Scientist: The target is 5-hydroxyisourate hydrolase from Pseudomonadota: MVTHGLAGGGTGMISLSTHALDTLSGRPMQGLQVVLERFDGESWWEMSAAATNEDGRIREWPELEVSGLTAGRYRLTFDLQAWCQQHDRPVFFPEATLTFELDSSLPHYHIPLLFAGYGFSTYRGS

The starting nanobody, numbered sequentially, is: QVQLQESGGGLVQAGGSLRLSCAASGTLSGVLMTGWYRQAPGKERELVASIFFNGNLVYADSVKGRFTISRDNAKNTVYLQMNSLKPEDTAVYYCAVITVIEDEDDDFPMYWGQGTQVTVSS

Computed backbone of the complex, before any changes:
Amino acid sequence: MVTHGLAGGGTGMISLSTHALDTLSGRPMQGLQVVLERFDGESWWEMSAAATNEDGRIREWPELEVSGLTAGRYRLTFDLQAWCQQHDRPVFFPEATLTFELDSSLPHYHIPLLFAGYGFSTYRGS
Amino acid sequence: QVQLQESGGGLVQAGGSLRLSCAASGTLSGVLMTGWYRQAPGKERELVASIFFNGNLVYADSVKGRFTISRDNAKNTVYLQMNSLKPEDTAVYYCAVITVIEDEDDDFPMYWGQGTQVTVSS
């Protein structure tokens, strides 16, 4: 099998979570589809996909190896179009894609999304 | 643990003005957004105006041009200036704060005040 972005010299296990909040309603964004991808230096490879739970969170990624993620470049893509359509909201941002670097300096990264319809914000949690 | 106290509500005639205040206390590190929401009887709570940590402002379409949100960081207070009030602005107004989500085990990061009534008579 050709490696799909899991090769590398990293030795630590890294986990990743997200939390999506709709600031217009003041409620978590439940059922928001999110895709996690890793860059192998040439192409992006899907590592997993999940939907946010009733609290707007993804803490565990389906079919992701229990060893977690290795150091590298990743992105999260949030399917805002599907969510907005389900909630009778206009669609200006059909998706939000957040690209970031993971390294072994932290065992866990938290990358939340604050959605405001015609804007969104993110930051690295600790 | 953020404590929020709204004030400045009351009864006003249509076309009038009110200024709401939201005083914040407690652990205020990591605040990302402070906003005003309102809830009329039998309706869902809706955002009225918010101010984000970077200064970005969001207003509901129904209040644009009439309401202005502002912040006094020295007093940890956010204001909502409400001009040209209409009967449909009648609601309980709530101040809310969103804080940084530090890790996956944190409580939901949104804190609410107890609300202040605004009643606009026709």
């Amino acid at each position: 099998m050709v490696t799909h972005g899991l090769a590398g010299g990293g030795t630590g296990m890294i986990s990743l979570s997200t939390h999506a909040l709709d600031t217009l309603s003041g409620r978590p964004m439940q059922g928001l589809q999110v895709v996690l991808e890793r860059f192998d230096g040439e192409s992006w490879w899907e590592m997993s996909a999940a939907a946010t739970n009733e609290d707007g969170r993804i803490r565990e990624w389906p079919e992701l190896e229990v060893s977690g993620l290795t150091a590298g470049r990743y992105r999260l893509t949030f399917d805002l179009q599907a969510w907005c359509q389900q909630h009778d909201r206009p669609v200006f941002f059909p998706e939000a894609t957040l690209t970031f670097e993971l390294d072994s300096s932290l065992p866990h990264y938290h990358i939340p999304l604050l959605f405001a319809g015609y804007g969104f914000s993110t930051y690295r949690g600790s | 643990q953020v404590q929020l106290q709204e004030s400045g509500g009351g009864l006003v005639q249509a076309g009038g003005s009110l200024r709401l205040s939201c005083a914040a206390s407690g652990t205020l590190s990591g605040v990302l957004m402070t906003g005003w929401y309102r809830q009329a009887p039998g309706k869902e709570r809706e955002l009225v105006a918010s101010i984000f940590f970077n200064g970005n402002l969001v207003y509901a379409d129904s209040v644009k041009g009439r309401f202005t949100i502002s912040r006094d960081n020295a007093k940890n207070t956010v204001y909502l200036q409400m001009n040209s009030l209409k009967p449909e602005d009648t609601a309980v107004y709530y101040c809310a704060v969103i804080t940084v989500i530090e890790d996956e085990d944190d409580d939901f990061p949104m804190y609410w005040g107890q609300g202040t009534q605004v009643t606009v008579s026709s």

Colleague: The structures and changes in binding are all predictions, not measurements.

Scientist: The first candidate has F52H and D105P. Binder Phe52 rests against target Thr23, while binder Asp105 grazes target Arg57 and Arg59. Would it bind more strongly or more weakly?

Colleague: Neither; it is predicted to be equivalent, so the starting design remains the baseline. Neither new residue makes steady contact, and binder Glu44 loses its salt bridge to target Arg27, apparently at little net cost.

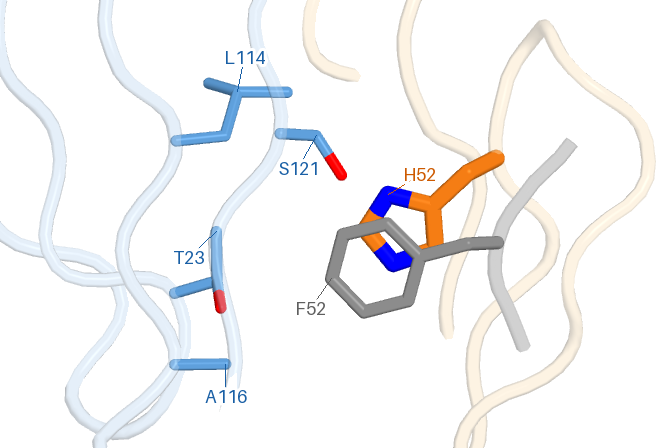
F52H beside target Thr23 and Leu114, with the old side chain gray, the new one orange and target residues blue. Each close-up shows one of several predicted models, with close polar atoms joined by dashes; the description keeps to bonds found in a majority of the models.

Scientist: Binder Ile98 touches target Leu21. Does I98L give better affinity than the baseline has?

Colleague: No, predicted affinity is about equal, and the baseline stays. Leucine touches target Leu21 and Leu114, and binder Glu104 gains a hydrogen bond to target Ser17. Either hydrophobic isomer seems to suit this spot.

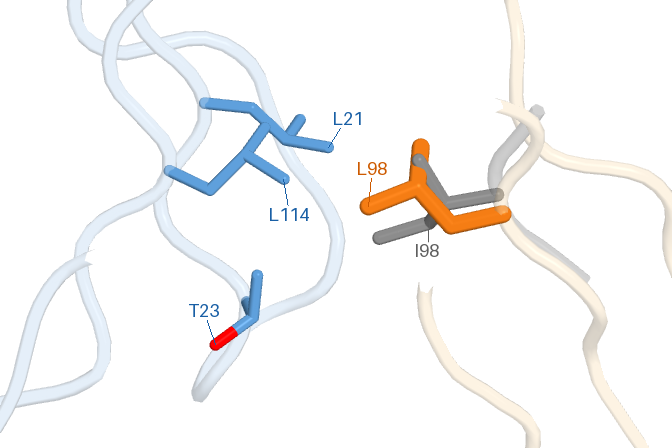
I98L with target Leu21, Thr23 and Leu114.

Scientist: Binder Asp107 grazes target Arg57, and binder Phe108 lies against target His19, Leu21 and Pro28. Is D107G with F108M, both in CDR3, worse at binding?

Colleague: No, it is predicted to be better and becomes the baseline. Met108 contacts target His19, Leu21, Pro112, Leu114 and Tyr123, and binder Asp106 gains hydrogen bonds to target Ser17 and His108. Flexible methionine may fit better, and glycine, which only skims target Tyr123, may free the loop, but their effects cannot be separated.

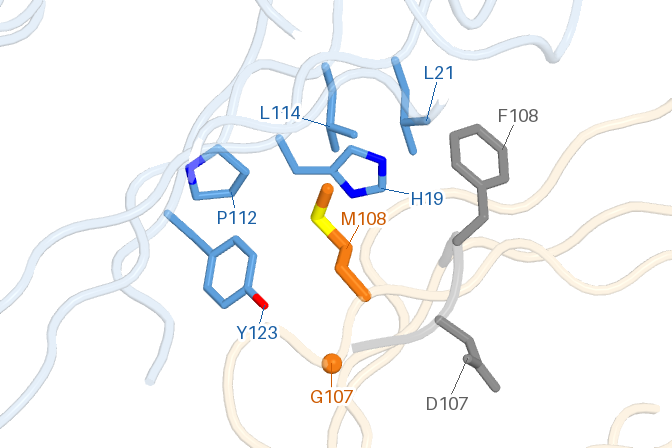
F108M and D107G with target His19, Leu21, Pro112, Leu114 and Tyr123.

Scientist: M33H with M108I replaces that methionine and binder Met33, which touches target Thr23 from CDR1. Stronger or weaker?

Colleague: Weaker, by prediction, with no reliable bound structure. Polar histidine or branched isoleucine may fit less well than methionine.

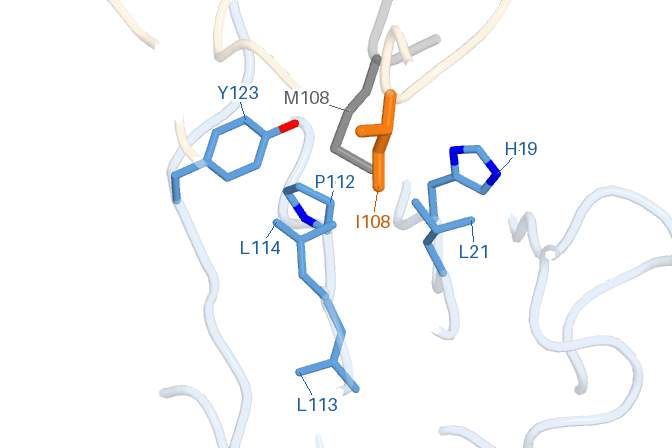
M108I with target His19, Leu21, Leu114 and Tyr123.

Scientist: Binder Phe52, in CDR2, now touches target Thr23 and Leu114, and binder Val100 touches target Tyr123. Does F52H with V100I improve affinity?

Colleague: No, predicted affinity is poorer. Ile100 keeps its contact, while His52 has no steady partner. Phenylalanine may matter more now that it reaches Leu114, though V100I could also contribute.

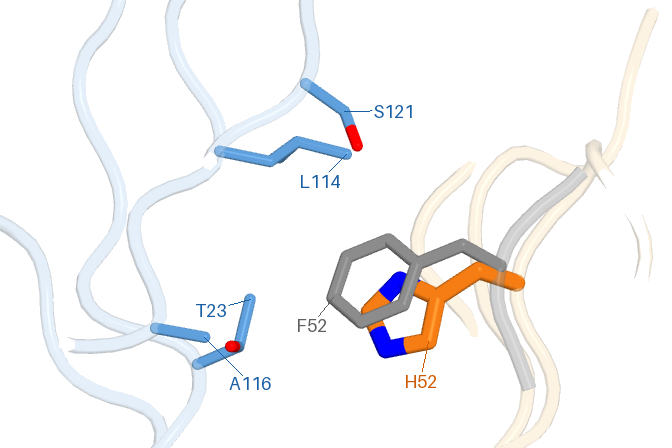
F52H with target Thr23, Leu114, Ala116 and Ser121.

Scientist: Binder Asp105 skims target Ser126, and binder Met110 covers target Gly26. Is D105H with M110R worse at binding?

Colleague: Yes, it is predicted to be far worse, and its placement is uncertain. Removing an acid and adding a base may be unfavorable near the target's arginines.

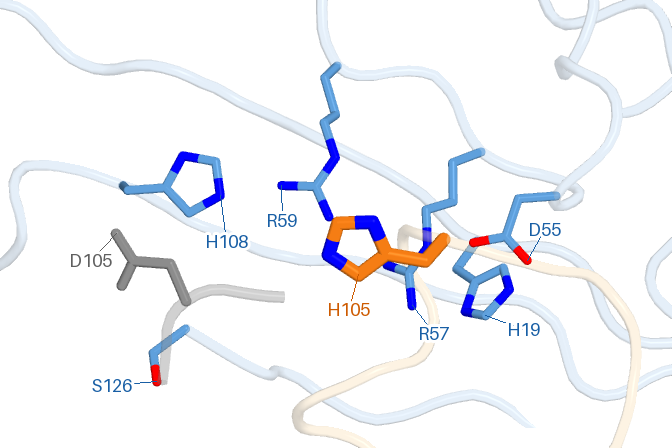
D105H with target Arg57, Arg59, His108 and Ser126.

Scientist: Binder Asp106 forms a salt bridge with target Arg59, hydrogen bonds to Ser17, His108 and His110, and backbone bonds to Arg57 and Ser126. Would D106N be stronger or weaker?

Colleague: Weaker, the prediction suggests. The binder shifts, and Asn106 holds no steady contact. Asparagine is similar in size but neutral, so the charge probably matters.

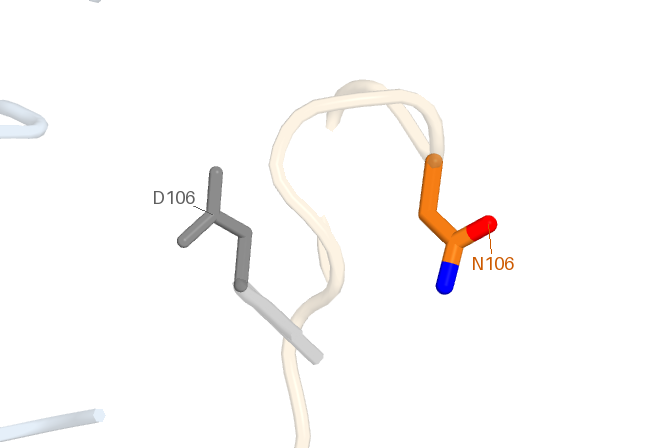
D106N, with no target residue close enough to draw.

Scientist: F53I with D106H replaces that same aspartate and binder Phe53, which brushes target Ser121, Thr122 and Tyr123. Is affinity better?

Colleague: No, computed affinity is poorer. The binder shifts, and neither new residue keeps a lasting contact. Losing the acid may again be responsible, though F53I is not tested alone.

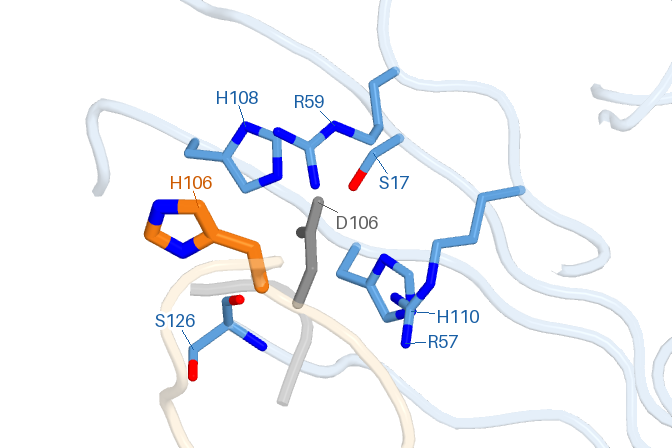
D106H with target Ser17, Arg59, His108 and His110.

Scientist: Binder Ile98 sits against target Leu21 and Leu114, and binder Gly107 skims target Tyr123. Does I98M with G107N bind worse?

Colleague: Yes, far worse by prediction, with no dependable structure to explain it. The longer methionine may fit poorly, or the loop may need glycine's flexibility.

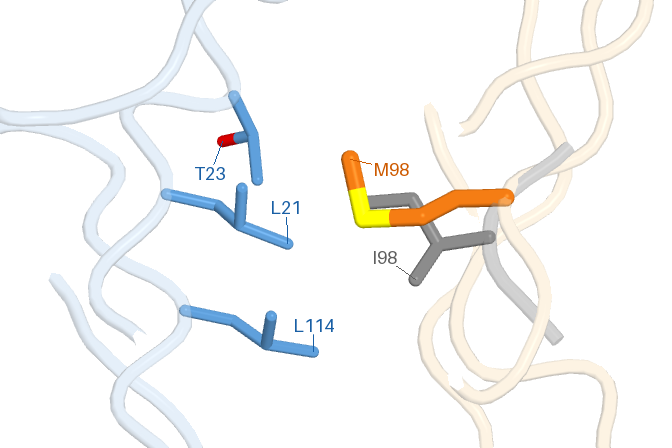
I98M with target Leu21, Thr23 and Leu114.

Scientist: M33Q alone replaces the binder methionine against target Thr23. Is this candidate stronger or weaker?

Colleague: It is expected to be much weaker, and its contacts cannot be assigned confidently. Glutamine is about as long as methionine but polar, suggesting that this position needs hydrophobic character.

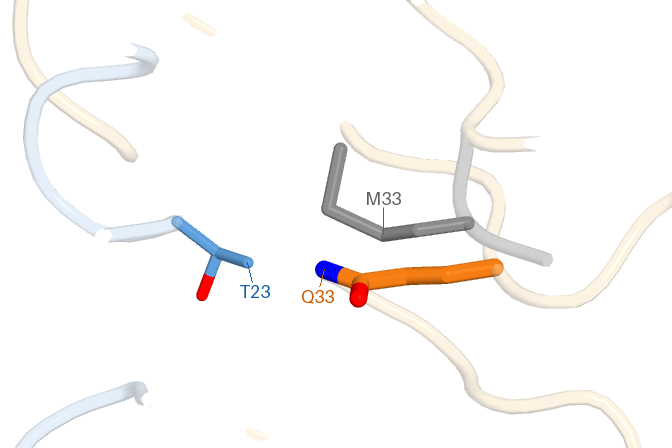
M33Q with target Thr23.

Scientist: Binder Phe53 brushes target Ser121 through Tyr123, and binder Ile98 contacts target Leu21 and Leu114. Does F53L with I98N give better affinity than the baseline has?

Colleague: No, predicted affinity is far poorer, with no reliable placement. A polar amide facing two leucines is a plausible cause, though F53L may share the blame.

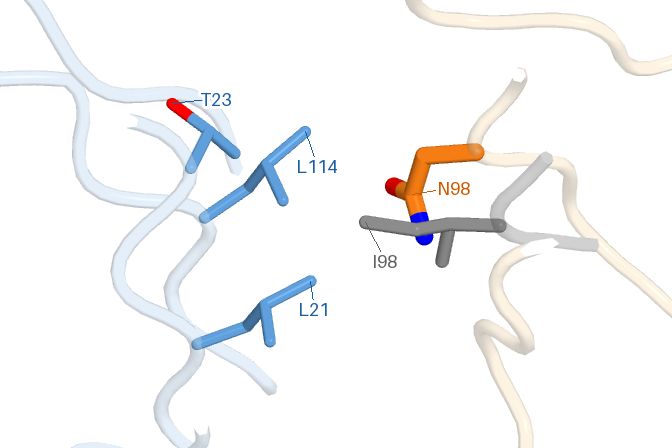
I98N with target Leu21, Thr23 and Leu114.

Scientist: F52A removes the binder ring that rests on target Thr23 and Leu114. Is this candidate worse at binding?

Colleague: Yes, modelled binding is worse, so the baseline still carries only D107G and F108M. The bound arrangement is uncertain, but alanine is probably too short to reach those residues.

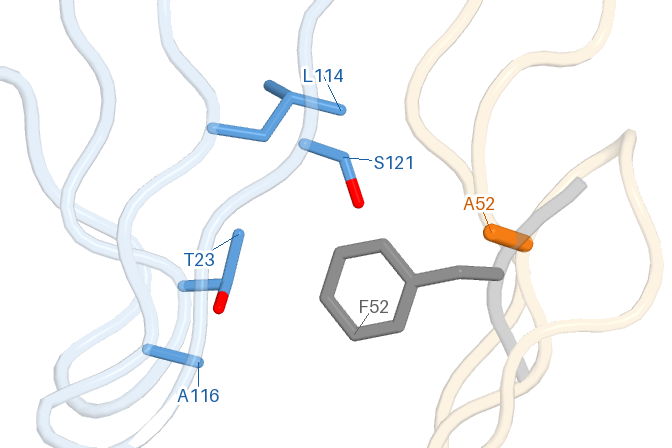
F52A with target Thr23 and Leu114.

Scientist: F52T with D105N replaces that same ring and the binder aspartate skimming target Ser126. Stronger or weaker?

Colleague: Weaker, as modelled. The binder shifts, Thr52 finds no steady partner, and Asn105 only grazes target Arg59. Lost aromatic packing may contribute, but the replacements are not separated.

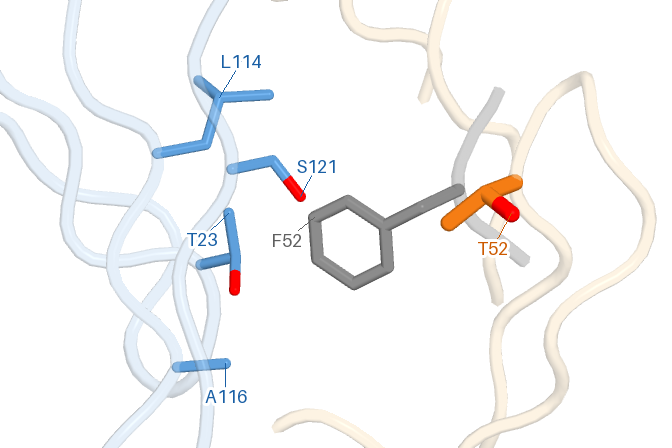
F52T with target Thr23 and Leu114.

Scientist: Binder Asn56, in CDR2, has no steady target contact. Does N56M improve affinity?

Colleague: Yes, predicted affinity is better, and this becomes the baseline. Met56 lies against target Gly119 and Phe120, so the longer, nonpolar side chain probably extends the interface.

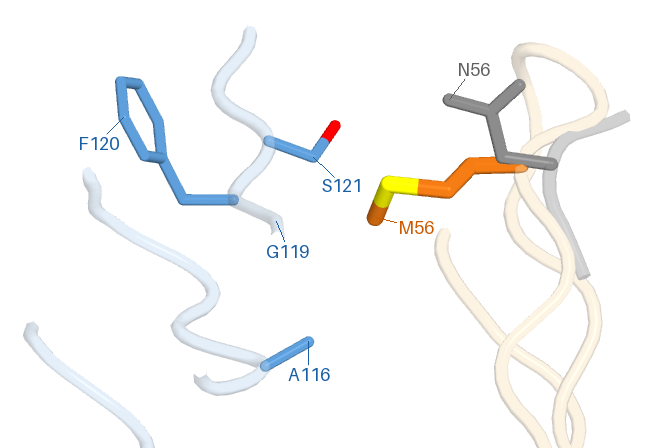
N56M with target Gly119 and Phe120.

Scientist: Binder Gly30, in CDR1, has no steady partner, and binder Ile98 still touches target Leu21 and Leu114. Is G30R with I98L worse?

Colleague: No, it is predicted to be better, and both replacements join the baseline. Arg30 brushes target Tyr123 and Arg124, while Leu98 keeps both leucine contacts. I98L alone makes little difference in the starting design, which hints at a role for arginine's reach, but the background differs.

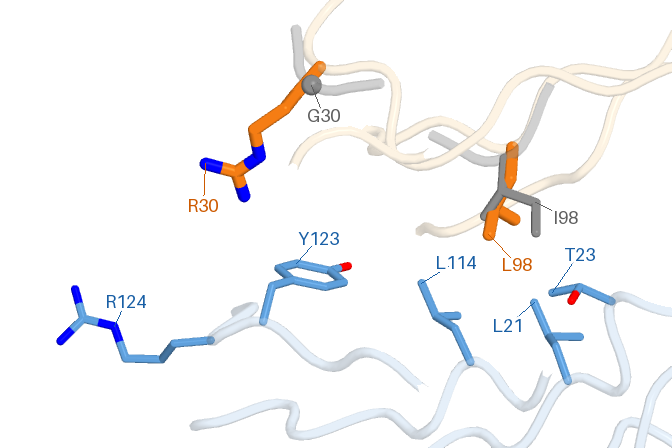
I98L and G30R with target Leu21, Leu114, Tyr123 and Arg124.

Scientist: Binder Pro109, in CDR3, now makes no lasting contact. Would P109E be stronger or weaker?

Colleague: Stronger, by prediction, so it is carried forward. Glu109 has no steady partner either, so its own contacts do not explain the gain. Binder Asn54 gains a hydrogen bond to target Ser121 and binder Asp103 a salt bridge to target Arg57, while binder Asp106 loses several bonds. Removing proline may let the loop rearrange.

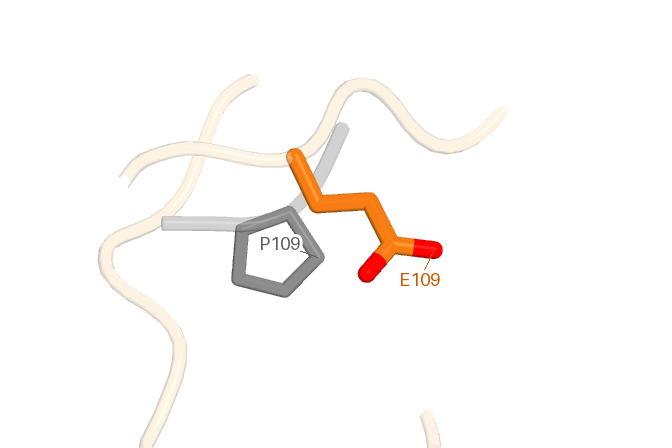
P109E, with no target residue close enough to draw.

Scientist: D103G replaces the binder aspartate paired with target Arg57. Does it give better affinity?

Colleague: No, predicted affinity is about equal, so the baseline stays. Gly103 makes no steady contact, and binder Asp106 takes over a backbone bond to target His110 from binder Asp105, perhaps compensating.

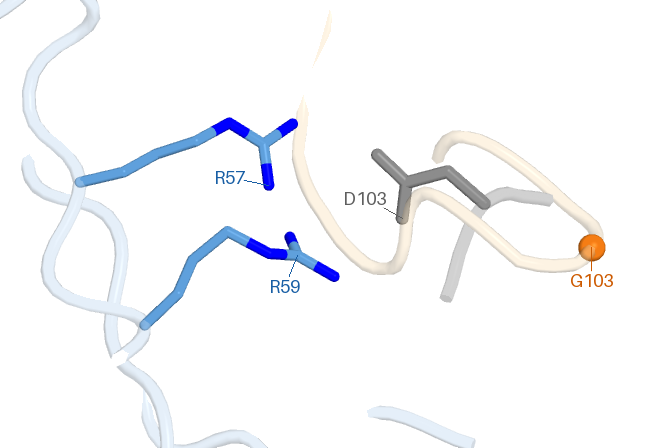
D103G with target Arg57 and Arg59.

Scientist: Which design is best overall?

Colleague: The one carrying G30R, N56M, I98L, D107G, F108M and P109E, predicted to bind far better than the start, with a confidently modelled interface: QVQLQESGGGLVQAGGSLRLSCAASGTLSRVLMTGWYRQAPGKERELVASIFFNGMLVYADSVKGRFTISRDNAKNTVYLQMNSLKPEDTAVYYCAVLTVIEDEDDGMEMYWGQGTQVTVSS

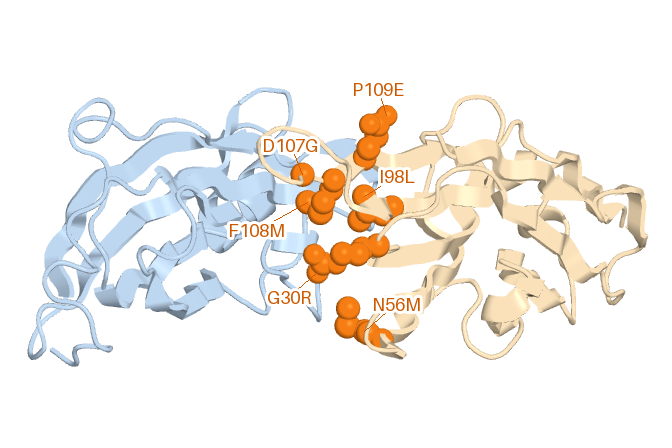
The final complex, target pale blue and binder pale orange, with side chains that differ from the start as orange spheres.

Scientist: What does this target want from a binder?

Colleague: The predictions favor hydrophobic side chains over target Leu21, Thr23, Leu114 and Tyr123, supplied by binder Leu32, Met33, Phe52, Leu98, Val100 and Met108. Binder Met56 and Met110 extend the packing to target Gly119 and Gly26, while binder Arg30, Tyr37, Leu47 and Asn54 add hydrogen bonds.

They also favor an acidic, probably flexible CDR3 loop. In the final design, binder Asp103 and Asp105 meet the target's Arg57 and Arg59 patch, while binder Asp106 and Gly107 bond to the target's C-terminal stretch. The predictions disfavor polar replacements in the hydrophobic patch, especially at binder position 33, along with shrinking binder Phe52 or neutralizing binder Asp106.